Scientist: The target is QueD, a queuosine biosynthesis protein from Sphingomonas: MRVMVCGSFTATHSCVEGHPHQHEWHVTAWFDALARADARLHRAALDTLLARLDGTTLPADADWNEDIAKQIGLLCNCVKVRVWRQADRLGCEWRPPCSTASS

The starting design is an antibody Fv: VH: EVQLVESGGGLVQPGRSLRLSCAASGFTFKYADFHWARQVPGKGLEWVSGIFVMVPNPEYADSVKGRFAMSRDNAKNSLYLEMNSLRTEDTALYYCAKEGQPSSNYDFFALDVWGQGTTVTVSS VL: DIQMTQSPSSLSASVGDRVTITCRASQSIDLILSWYQQKPGKAPKLLINSASILQSGVPPWFSGSGSGTDFTLTISSLQPEDFATYYCQQSVKFPWTFGQGTKVEIK

In silico complex, binder last:
């Protein structure tokens, strides 16, 4: 069974060097619930991670939608992450490159 | 084996500066988040600062904000704590600590590995 | 800031006793609470994360429970190696904060 949780954060990044822009990112993350019994823990984990990002300036070498989705997915051990910027109507999905099909 | 080793502690006078180092090994340093904590002998633990992969600016406890600066050097697998304008209340055993990794599920908000600590004494 | 209050501050117990330590947060921290064990002269050791998840190598007589503001660490049968100081810690909001500690002493 998979659990889906969502949240958002607002941060600054630069589309052009020296011209920082503030954006809101909407994040949806999917977790494998077979490893945990309480979906509230997955929500708390995502909320805590997004609170670290909120109100910050993202690193210029990691402020693209795919970078953000990848980092969230790795840090939260997600099976899928979707990142969406409503103002731009742009987003991406990230999945881990290696499946857990066999050891 | 995951290891953290602090160094740079010593005896200093109030108002002076000191730089602590933390050397890390046994894991991929650039993907980890790190913290400093301190403990006055015989007293409890106090969180001092944290540094994070996804966020360029470290976080600090109010008691040290503006005086301490945390940094990392991914090429040297090392963390630093620059301690300026030291006060007698900064006297403590200082630990560096690693936040847990995602492969352990949900331990990425806990300090799963600690160093042995380095002692800072601030007195006249 | 989120205040973490442990109870009791100290206790004396015998080997085999059931020990219960409580930790209360001044506002909800959901499940984002950790328990640490510290022996004299040693660094803290993570026992439990996320309120109830035992770390690898932690003996099965340790357990954690709770959510929101009220949390409990239980040692179901105290062993000689379990005499130590125990700290809870919230990690949901900066600054991260520890409880004041609970010293478990041999009777």
């Amino acid at each position: 069974m998979r659990v889906m949780v969502c949240g958002s954060f607002t941060a600054t990044h630069s589309c052009v060097e020296g011209h920082p822009h503030q954006h809101e990112w909407h994040v949806t993350a999917w977790f494998d619930a077979l490893a945990r019994a309480d979906a509230r823990l997955h929500r708390a984990a995502l909320d805590t991670l997004l609170a670290r990002l909120d109100g910050t300036t993202l690193p210029a070498d990691a402020d693209w939608n795919e970078d953000i989705a990848k980092q969230i997915g790795l840090l939260c051990n997600c099976v899928k992450v979707r990142v969406w910027r409503q103002a731009d109507r742009l987003g991406c999905e990230w999945r881990p490159p290696c499946s857990t099909a066999s050891s | 084996e995951v290891q953290l080793v602090e160094s740079g502690g010593g005896l200093v006078q109030p108002g002076r500066s000191l730089r602590l180092s933390c050397a890390a090994s046994g894991f991929t340093f650039k993907y980890a988040d790190f913290h400093w904590a301190r403990q006055v002998p015989g007293k409890g633990l106090e969180w001092v600062s944290g540094i994070f992969v996804m966020v360029p600016n470290p976080e600090y406890a109010d008691s040290v904000k503006g005086r301490f600066a945390m940094s990392r050097d991914n090429a040297k697998n090392s963390l630093y704590l620059e301690m300026n304008s030291l006060r007698t209340e900064d006297t403590a055993l200082y630990y560096c600590a690693k936040e847990g990794q995602p492969s352990s599920n949900y331990d990425f908000f806990a300090l799963d590995v600690w160093g042995q600590g380095t002692t800072v004494t601030v007195s006249s | 800031d989120i205040q973490m209050t442990q109870s009791p501050s100290s206790l004396s117990a015998s080997v085999g006793d059931r020990v219960t330590i409580t930790c209360r947060a001044s506002q909800s921290i959901d499940l984002i609470l950790s328990w640490y064990q510290q022996k004299p002269g040693k660094a803290p050791k993570l026992l439990i994360n996320s309120a109830s998840i035992l770390q690898s190598g932690v003996p099965p007589w340790f357990s954690g429970s709770g959510s929101g503001t009220d949390f409990t660490l239980t040692i179901s049968s105290l062993q000689p190696e379990d005499f130590a100081t125990y700290y809870c810690q919230q990690s949901v909001k900066f600054p991260w904060t520890f409880g004041q500690g609970t010293k478990v002493e041999i009777k």

How does it sit, numbering each chain sequentially?

Colleague: Every structure and outcome here is computed, so effects on binding are plausible estimates rather than measurements. The Fv lies across a largely helical surface. Heavy Asp33 and Glu99 form salt bridges with target Arg52, while heavy Phe52, heavy Phe109 and light Phe94 rest against it. Heavy Met54 reaches target Leu53, Gln71 and Leu75, and the first light-chain loop covers target Arg40, Leu41 and Ala44.

Scientist: Heavy Pro56 lies against target Thr57 and Pro59. What does P56E do?

Colleague: It is far superior by the score and becomes the running best. Glu56 keeps both contacts and adds a backbone-to-backbone hydrogen bond with target Thr57, while heavy Met54 gains target Ile68. Proline lacks an amide hydrogen and restricts the chain, so the benefit may come more from the backbone than from the charge.

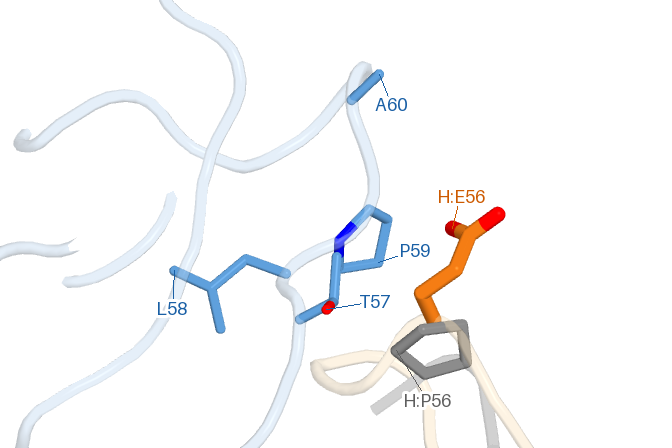
Heavy P56E is shown with the old side chain gray, the new one orange, and target Thr57 to Ala60 blue. Throughout, dashed lines are the polar contacts of just the one model drawn; only those that persist from model to model count as bonds in the text.

Scientist: In that design, heavy Pro102 meets target Leu75, Cys76 and Asn77. How does P102V fare?

Colleague: It comes out about level and is not kept. Val102 touches target Leu74 instead, perhaps trading one modest nonpolar contact for another.

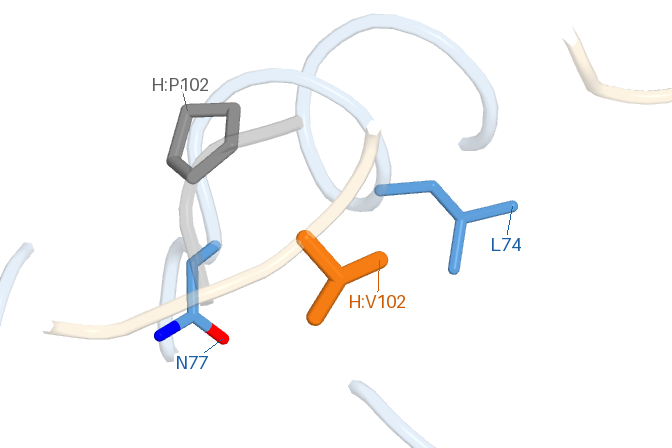
Heavy P102V appears by target Leu74 and Asn77, with the old binder overlaid on the new pose.

Scientist: Heavy Met54 sits among target Leu53, Ile68, Gln71, Ile72 and Leu75. What about M54V?

Colleague: By the score it is inferior, so methionine stays. Valine loses target Ile68 and Ile72, suggesting that this hydrophobic pocket needs a long, flexible side chain to reach its depths.

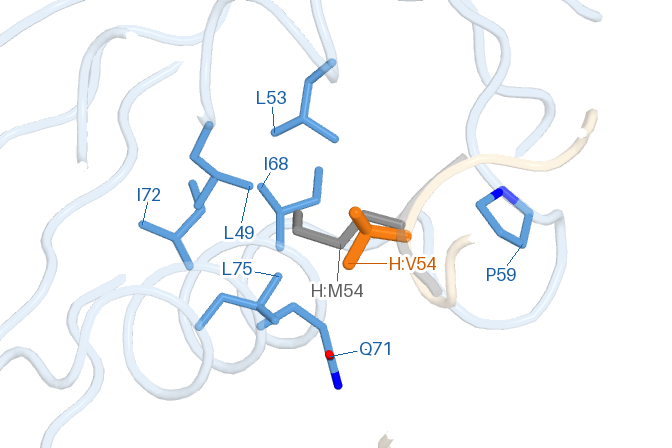
Heavy M54V is shown among target Leu53, Ile68, Gln71, Ile72 and Leu75.

Scientist: And light I32V, where the isoleucine rests on target Ala44?

Colleague: There is little change, and the running best stands. Valine only grazes target Ala44 and Thr48, so the missing methyl group probably contributes little.

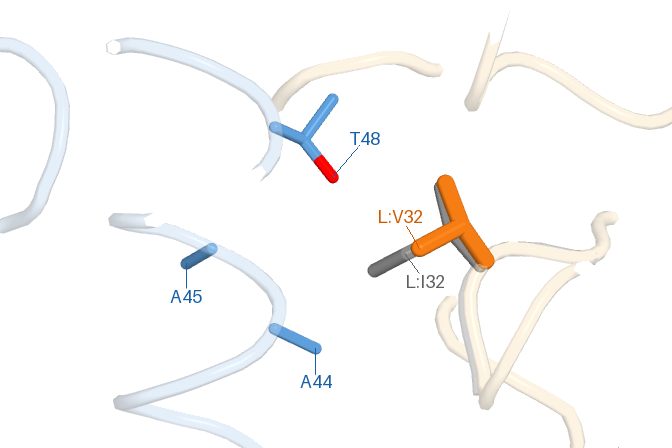
Light I32V faces target Ala44, Ala45 and Thr48.

Scientist: Suppose light I32V comes with light L31I and heavy V53I. Light Leu31 contacts target Arg40 and Leu41, and heavy Val53 skims target Pro59 and Gln71.

Colleague: The trio roughly ties with the running best and is dropped. Light Ile31 adds target Ala44 as light Val32 loosens from it, and heavy Ile53 remains marginal. These conservative swaps seem merely to redistribute the packing.

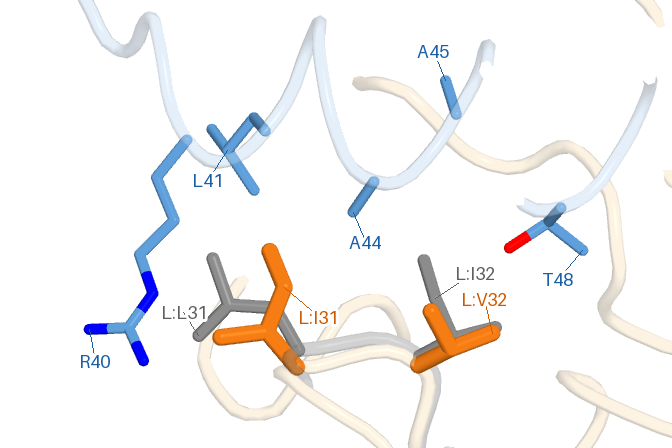
Light L31I and I32V are shown near target Arg40, Leu41, Ala44 and Thr48.

Scientist: Light Asp30 also leans on target Ala44. What happens with D30Y?

Colleague: That swap is inferior by the score. Tyrosine hardly reaches target Ala44, and light Leu31 loses target Leu41. The bulky ring may displace the loop without finding a surface of its own.

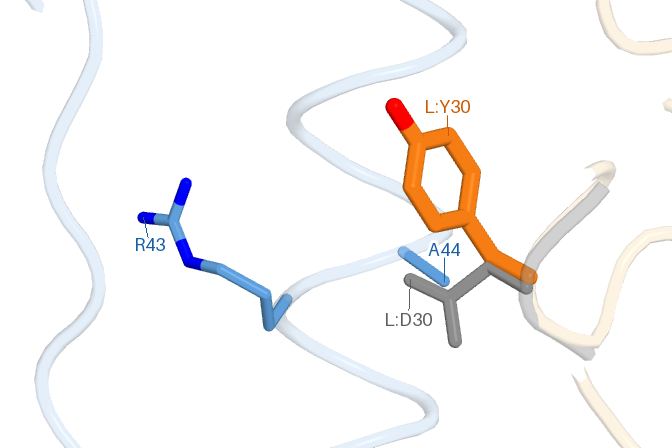
Light D30Y is drawn beside target Arg43 and Ala44.

Scientist: Back at heavy Pro102, against target Leu75 to Asn77, what does P102L give?

Colleague: Much the same result as proline, which stays. Leucine keeps those contacts and adds target Leu74, but extra coverage here apparently earns little.

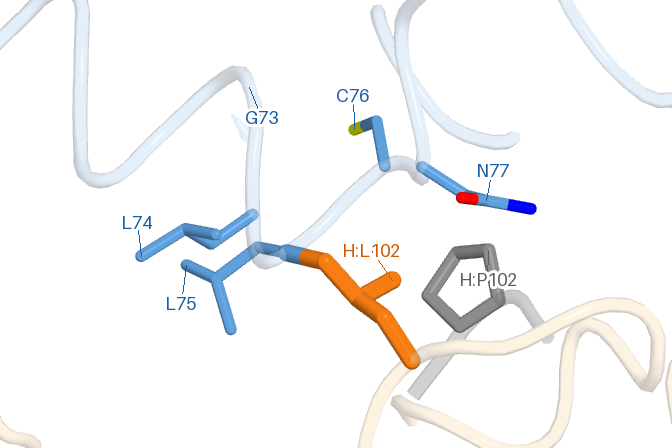
Heavy P102L lies alongside target Gly73 to Asn77.

Scientist: Heavy Phe108 touches target Ala45 in the running best. How about F108L?

Colleague: The two designs are about even, so phenylalanine remains. Leucine contacts target Leu41 and Ala45, which suggests the aromatic ring is dispensable.

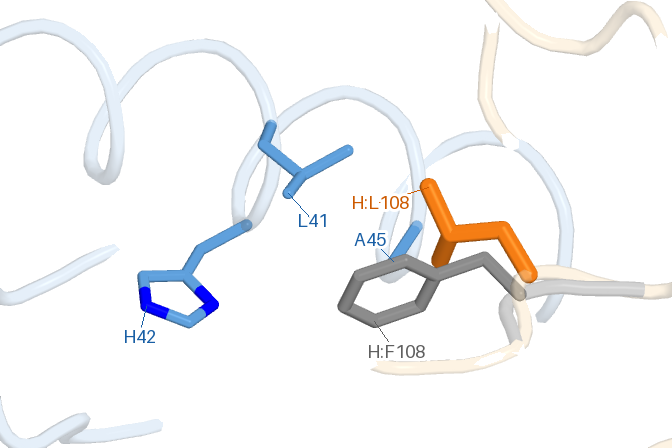
Heavy F108L is shown with target Leu41, His42 and Ala45.

Scientist: Take heavy S103D, Y106F and F108S together. Ser103 brushes target Asn77, Tyr106 covers target Leu34, Ala37, Leu41 and His42, and Phe108 meets target Ala45.

Colleague: The score hardly moves, and none is carried forward. Heavy Asp103 and Ser108 make no lasting contact, heavy Phe106 just grazes target Cys76, and light Ile32 gains target Thr48. With so much packing lost at no clear cost, this stretch of loop probably isn't an anchor.

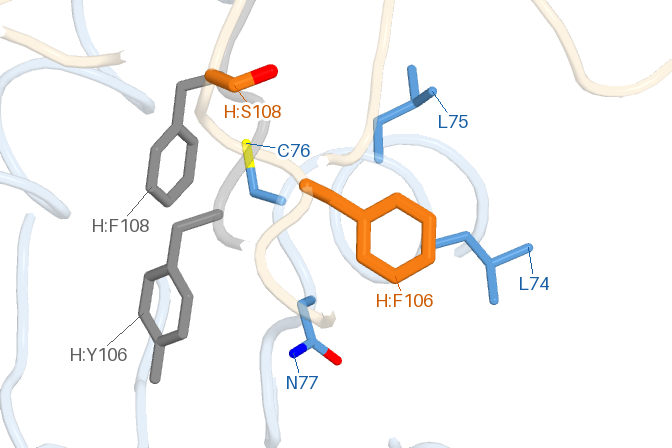
Heavy Y106F and F108S appear with target Leu74 to Asn77, the old binder overlaid on the new pose.

Scientist: What of heavy F52H and F109Y with light I32Y? Heavy Phe52 rests on target Arg52, heavy Phe109 on target Ala45, Thr48, Leu49 and Arg52, and light Ile32 on target Ala44.

Colleague: This design is far inferior by the score. It cannot be placed reliably on the target, so its contacts are unknown. The tyrosines might crowd the helix, or histidine might suit the target's arginine poorly, but no single swap can be blamed.

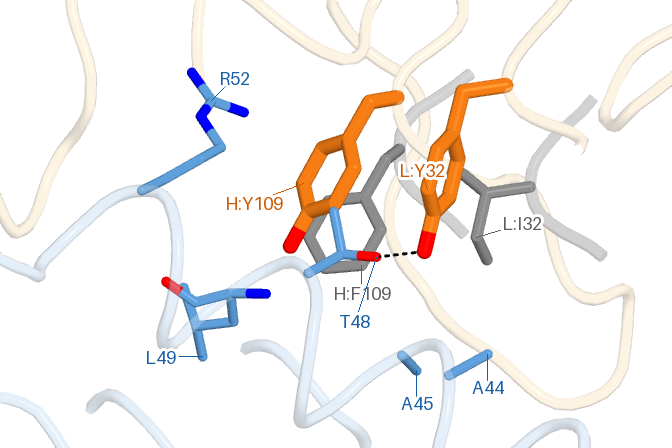
Heavy F109Y and light I32Y are drawn with target Ala44, Ala45, Thr48, Leu49 and Arg52.

Scientist: Another trial combines heavy S103I with light I32L and S91T. The old residues respectively skim target Asn77, rest on target Ala44 and brush target Thr48.

Colleague: It proves inferior by the score. Heavy Ile103 finds no stable partner, light Leu32 meets target Ala44 and Thr48, and light Thr91 still only brushes the latter. These contacts don't explain the decline.

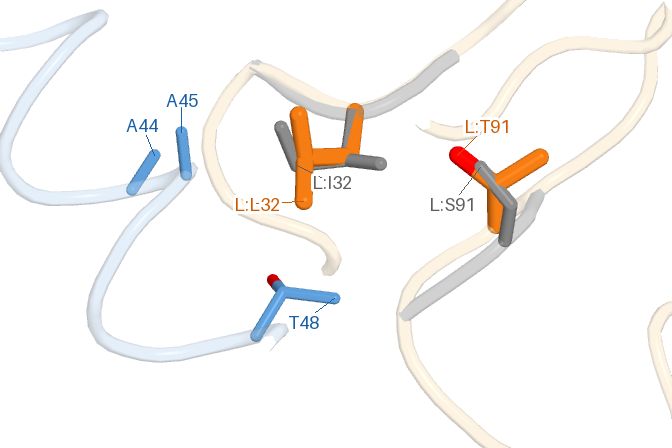
Light I32L and S91T are shown by target Ala44, Ala45 and Thr48.

Scientist: How do heavy S104P, Y106I and F109L do? Ser104 has no regular partner, Tyr106 covers the patch around target Leu41, and Phe109 spans target Ala45, Thr48, Leu49 and Arg52.

Colleague: They roughly match the running best, which stays. Heavy Leu109 keeps only target Ala45 and Thr48, and heavy Ile106 meets target Leu41 and Ala45. Backbone hydrogen bonds link heavy Pro104 to target Asn77 and heavy Asp107 to target Leu75, while heavy Met54 and Pro102 lose that leucine. Gains and losses plausibly cancel as the loop rearranges.

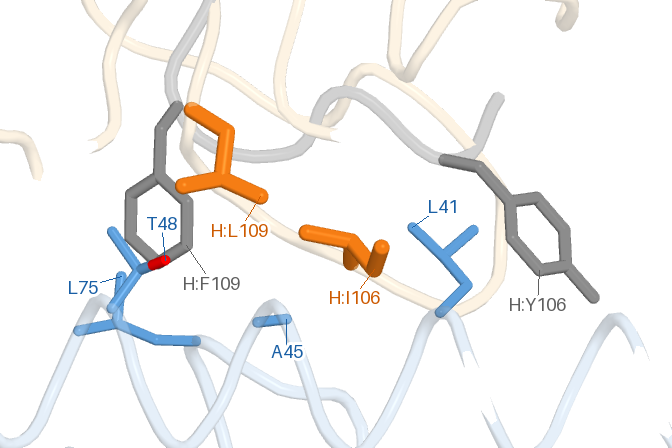
Heavy Y106I and F109L appear with target Leu41, Ala45, Thr48 and Leu75, the old binder overlaid on the new pose.

Scientist: Light Phe94 lies against target Arg52. What follows from F94V?

Colleague: No real difference, and it isn't adopted. Valine loses the contact, so this ring looks like an optional neighbor for the arginine.

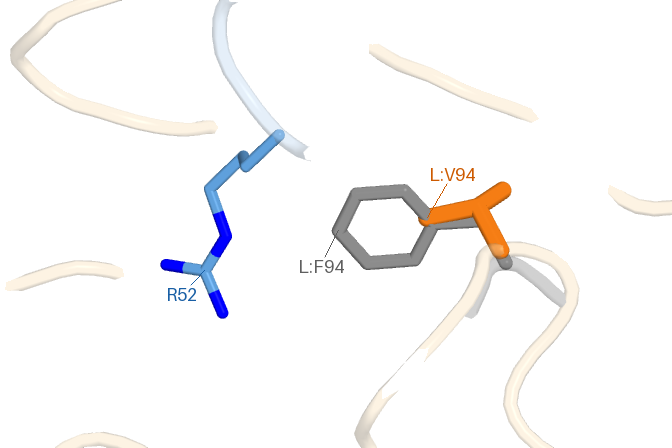
Light F94V is shown near target Arg52.

Scientist: And light F94Y, at that same contact?

Colleague: That is about level too, leaving the running best unchanged. Tyrosine both rests on target Arg52 and hydrogen-bonds to it, and heavy Phe52 gains target Leu49, Leu53 and Leu75. However, heavy Asp33 loses its salt bridge, which may offset the gains.

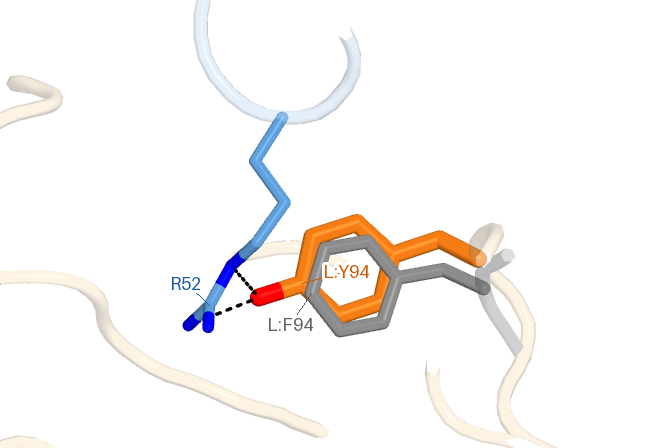
Light F94Y is drawn with target Arg52.

Scientist: Consider heavy P102L and F108P with light D30G. The originals touch target Leu75 to Asn77, Ala45 and Ala44, respectively.

Colleague: By the score, the combination is inferior. Heavy Leu102 and light Gly30 lose steady contact and heavy Pro108 only skims target Leu75, though heavy Tyr31 gains a backbone hydrogen bond to target Gln71 and light Ile53 reaches target Leu41. Since P102L alone is neutral, the rigid proline or flexible glycine may be reshaping the loops.

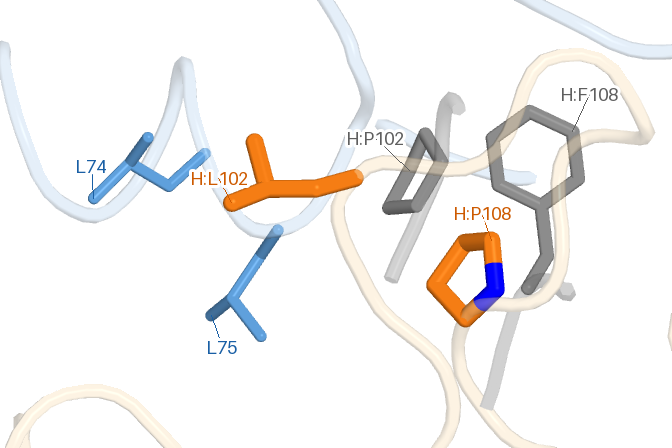
Heavy P102L and F108P appear by target Leu74 and Leu75, with the old binder overlaid on the new pose.

Scientist: What if heavy P102E puts a charge where proline meets target Leu75 to Asn77?

Colleague: The outcome is essentially unchanged, and proline is retained. Glutamate holds no consistent contact, further suggesting that this position contributes little.

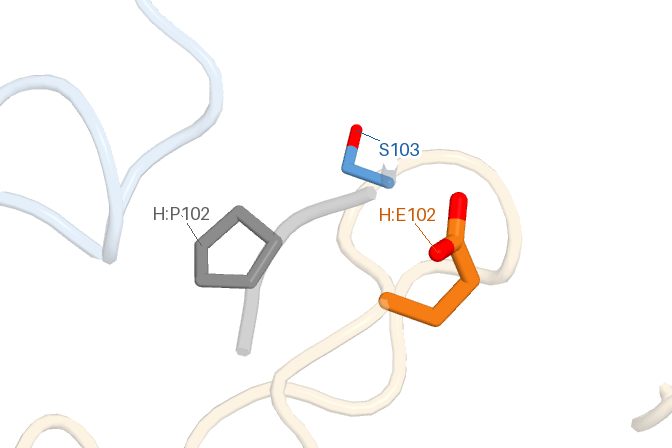
Heavy P102E is shown with the target's Ser103, the old binder overlaid on the new pose.

Scientist: How about heavy Y31K and V53I with light F94L? Heavy Tyr31 grazes target Lys70, Gln71 and Leu75, heavy Val53 skims target Pro59 and Gln71, and light Phe94 rests on target Arg52.

Colleague: Together they are superior by the score, and all three enter the running best. Heavy Lys31 and light Leu94 have no lasting target contact, and heavy Ile53 skims the same residues as valine. The contacts offer no explanation, and no swap can be credited alone.

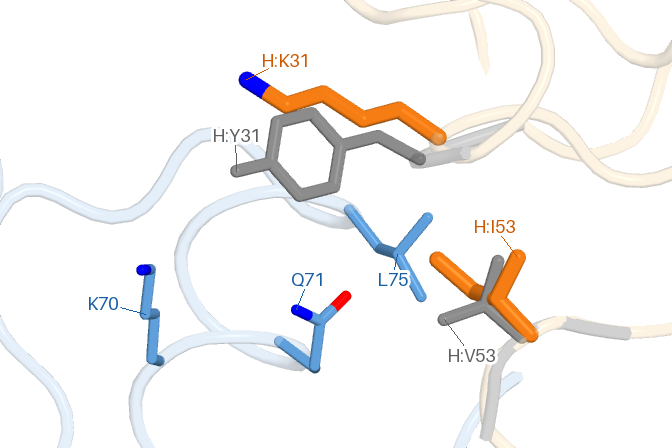
Heavy V53I and Y31K are drawn near target Lys70, Gln71 and Leu75.

Scientist: From there, what do heavy N105R and F108L with light L31S do? Heavy Asn105 now hydrogen-bonds to target Asn77, heavy Phe108 meets target Ala45, Leu75 and Cys76, and light Leu31 covers target Arg40 and Leu41.

Colleague: They come out about equal and are left aside. Heavy Arg105 loses the hydrogen bond, heavy Leu108 keeps only target Leu75, and light Ser31 scarcely reaches target Leu41. The lost contacts appear to be secondary.

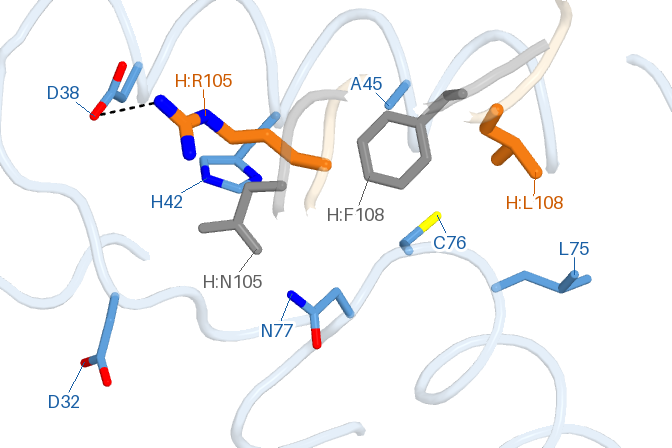
Heavy F108L and N105R are shown with target His42, Ala45 and Leu75 to Asn77.

Scientist: Which design is best overall?

Colleague: The one carrying heavy Y31K, V53I and P56E with light F94L: VH: EVQLVESGGGLVQPGRSLRLSCAASGFTFKKADFHWARQVPGKGLEWVSGIFIMVENPEYADSVKGRFAMSRDNAKNSLYLEMNSLRTEDTALYYCAKEGQPSSNYDFFALDVWGQGTTVTVSS VL: DIQMTQSPSSLSASVGDRVTITCRASQSIDLILSWYQQKPGKAPKLLINSASILQSGVPPWFSGSGSGTDFTLTISSLQPEDFATYYCQQSVKLPWTFGQGTKVEIK

It is far superior to the start by the score, and its predicted interface is moderately confident.

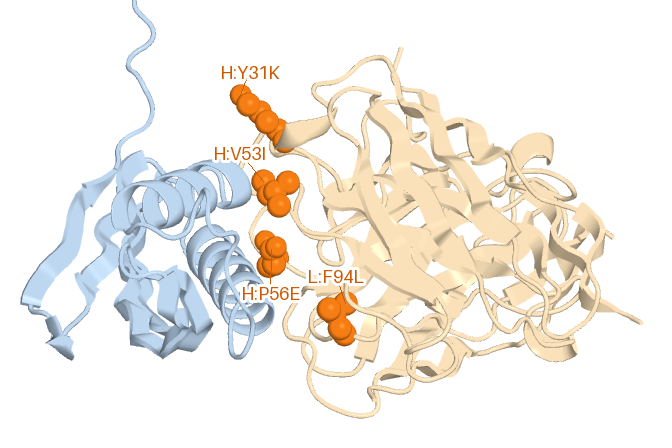
The whole final complex shows the target in pale blue and the binder in pale orange, with side chains changed from the start as orange spheres.

Scientist: So what does this target want from a binder?

Colleague: The predictions favor a residue at heavy 56 whose backbone can pair with target Thr57, though glutamate is the only replacement tried. They also favor a long hydrophobic side chain at heavy 54, reaching target Ile68 and Ile72. The best design surrounds target Arg52 with acidic heavy Asp33 and Glu99, neither tested by a swap, and nonpolar heavy Phe52 and Phe109. Heavy 102, heavy 106 and light 94 tolerate varied side chains, and light 32 accepts isoleucine or valine.

The predictions argue against proline at heavy 56, valine at heavy 54 and tyrosine at light 30. The other warnings apply to combinations: heavy S103I with light I32L and S91T, heavy P102L and F108P with light D30G, and above all heavy F52H and F109Y with light I32Y, which alters the packing along the target helix from Ala44 to Arg52.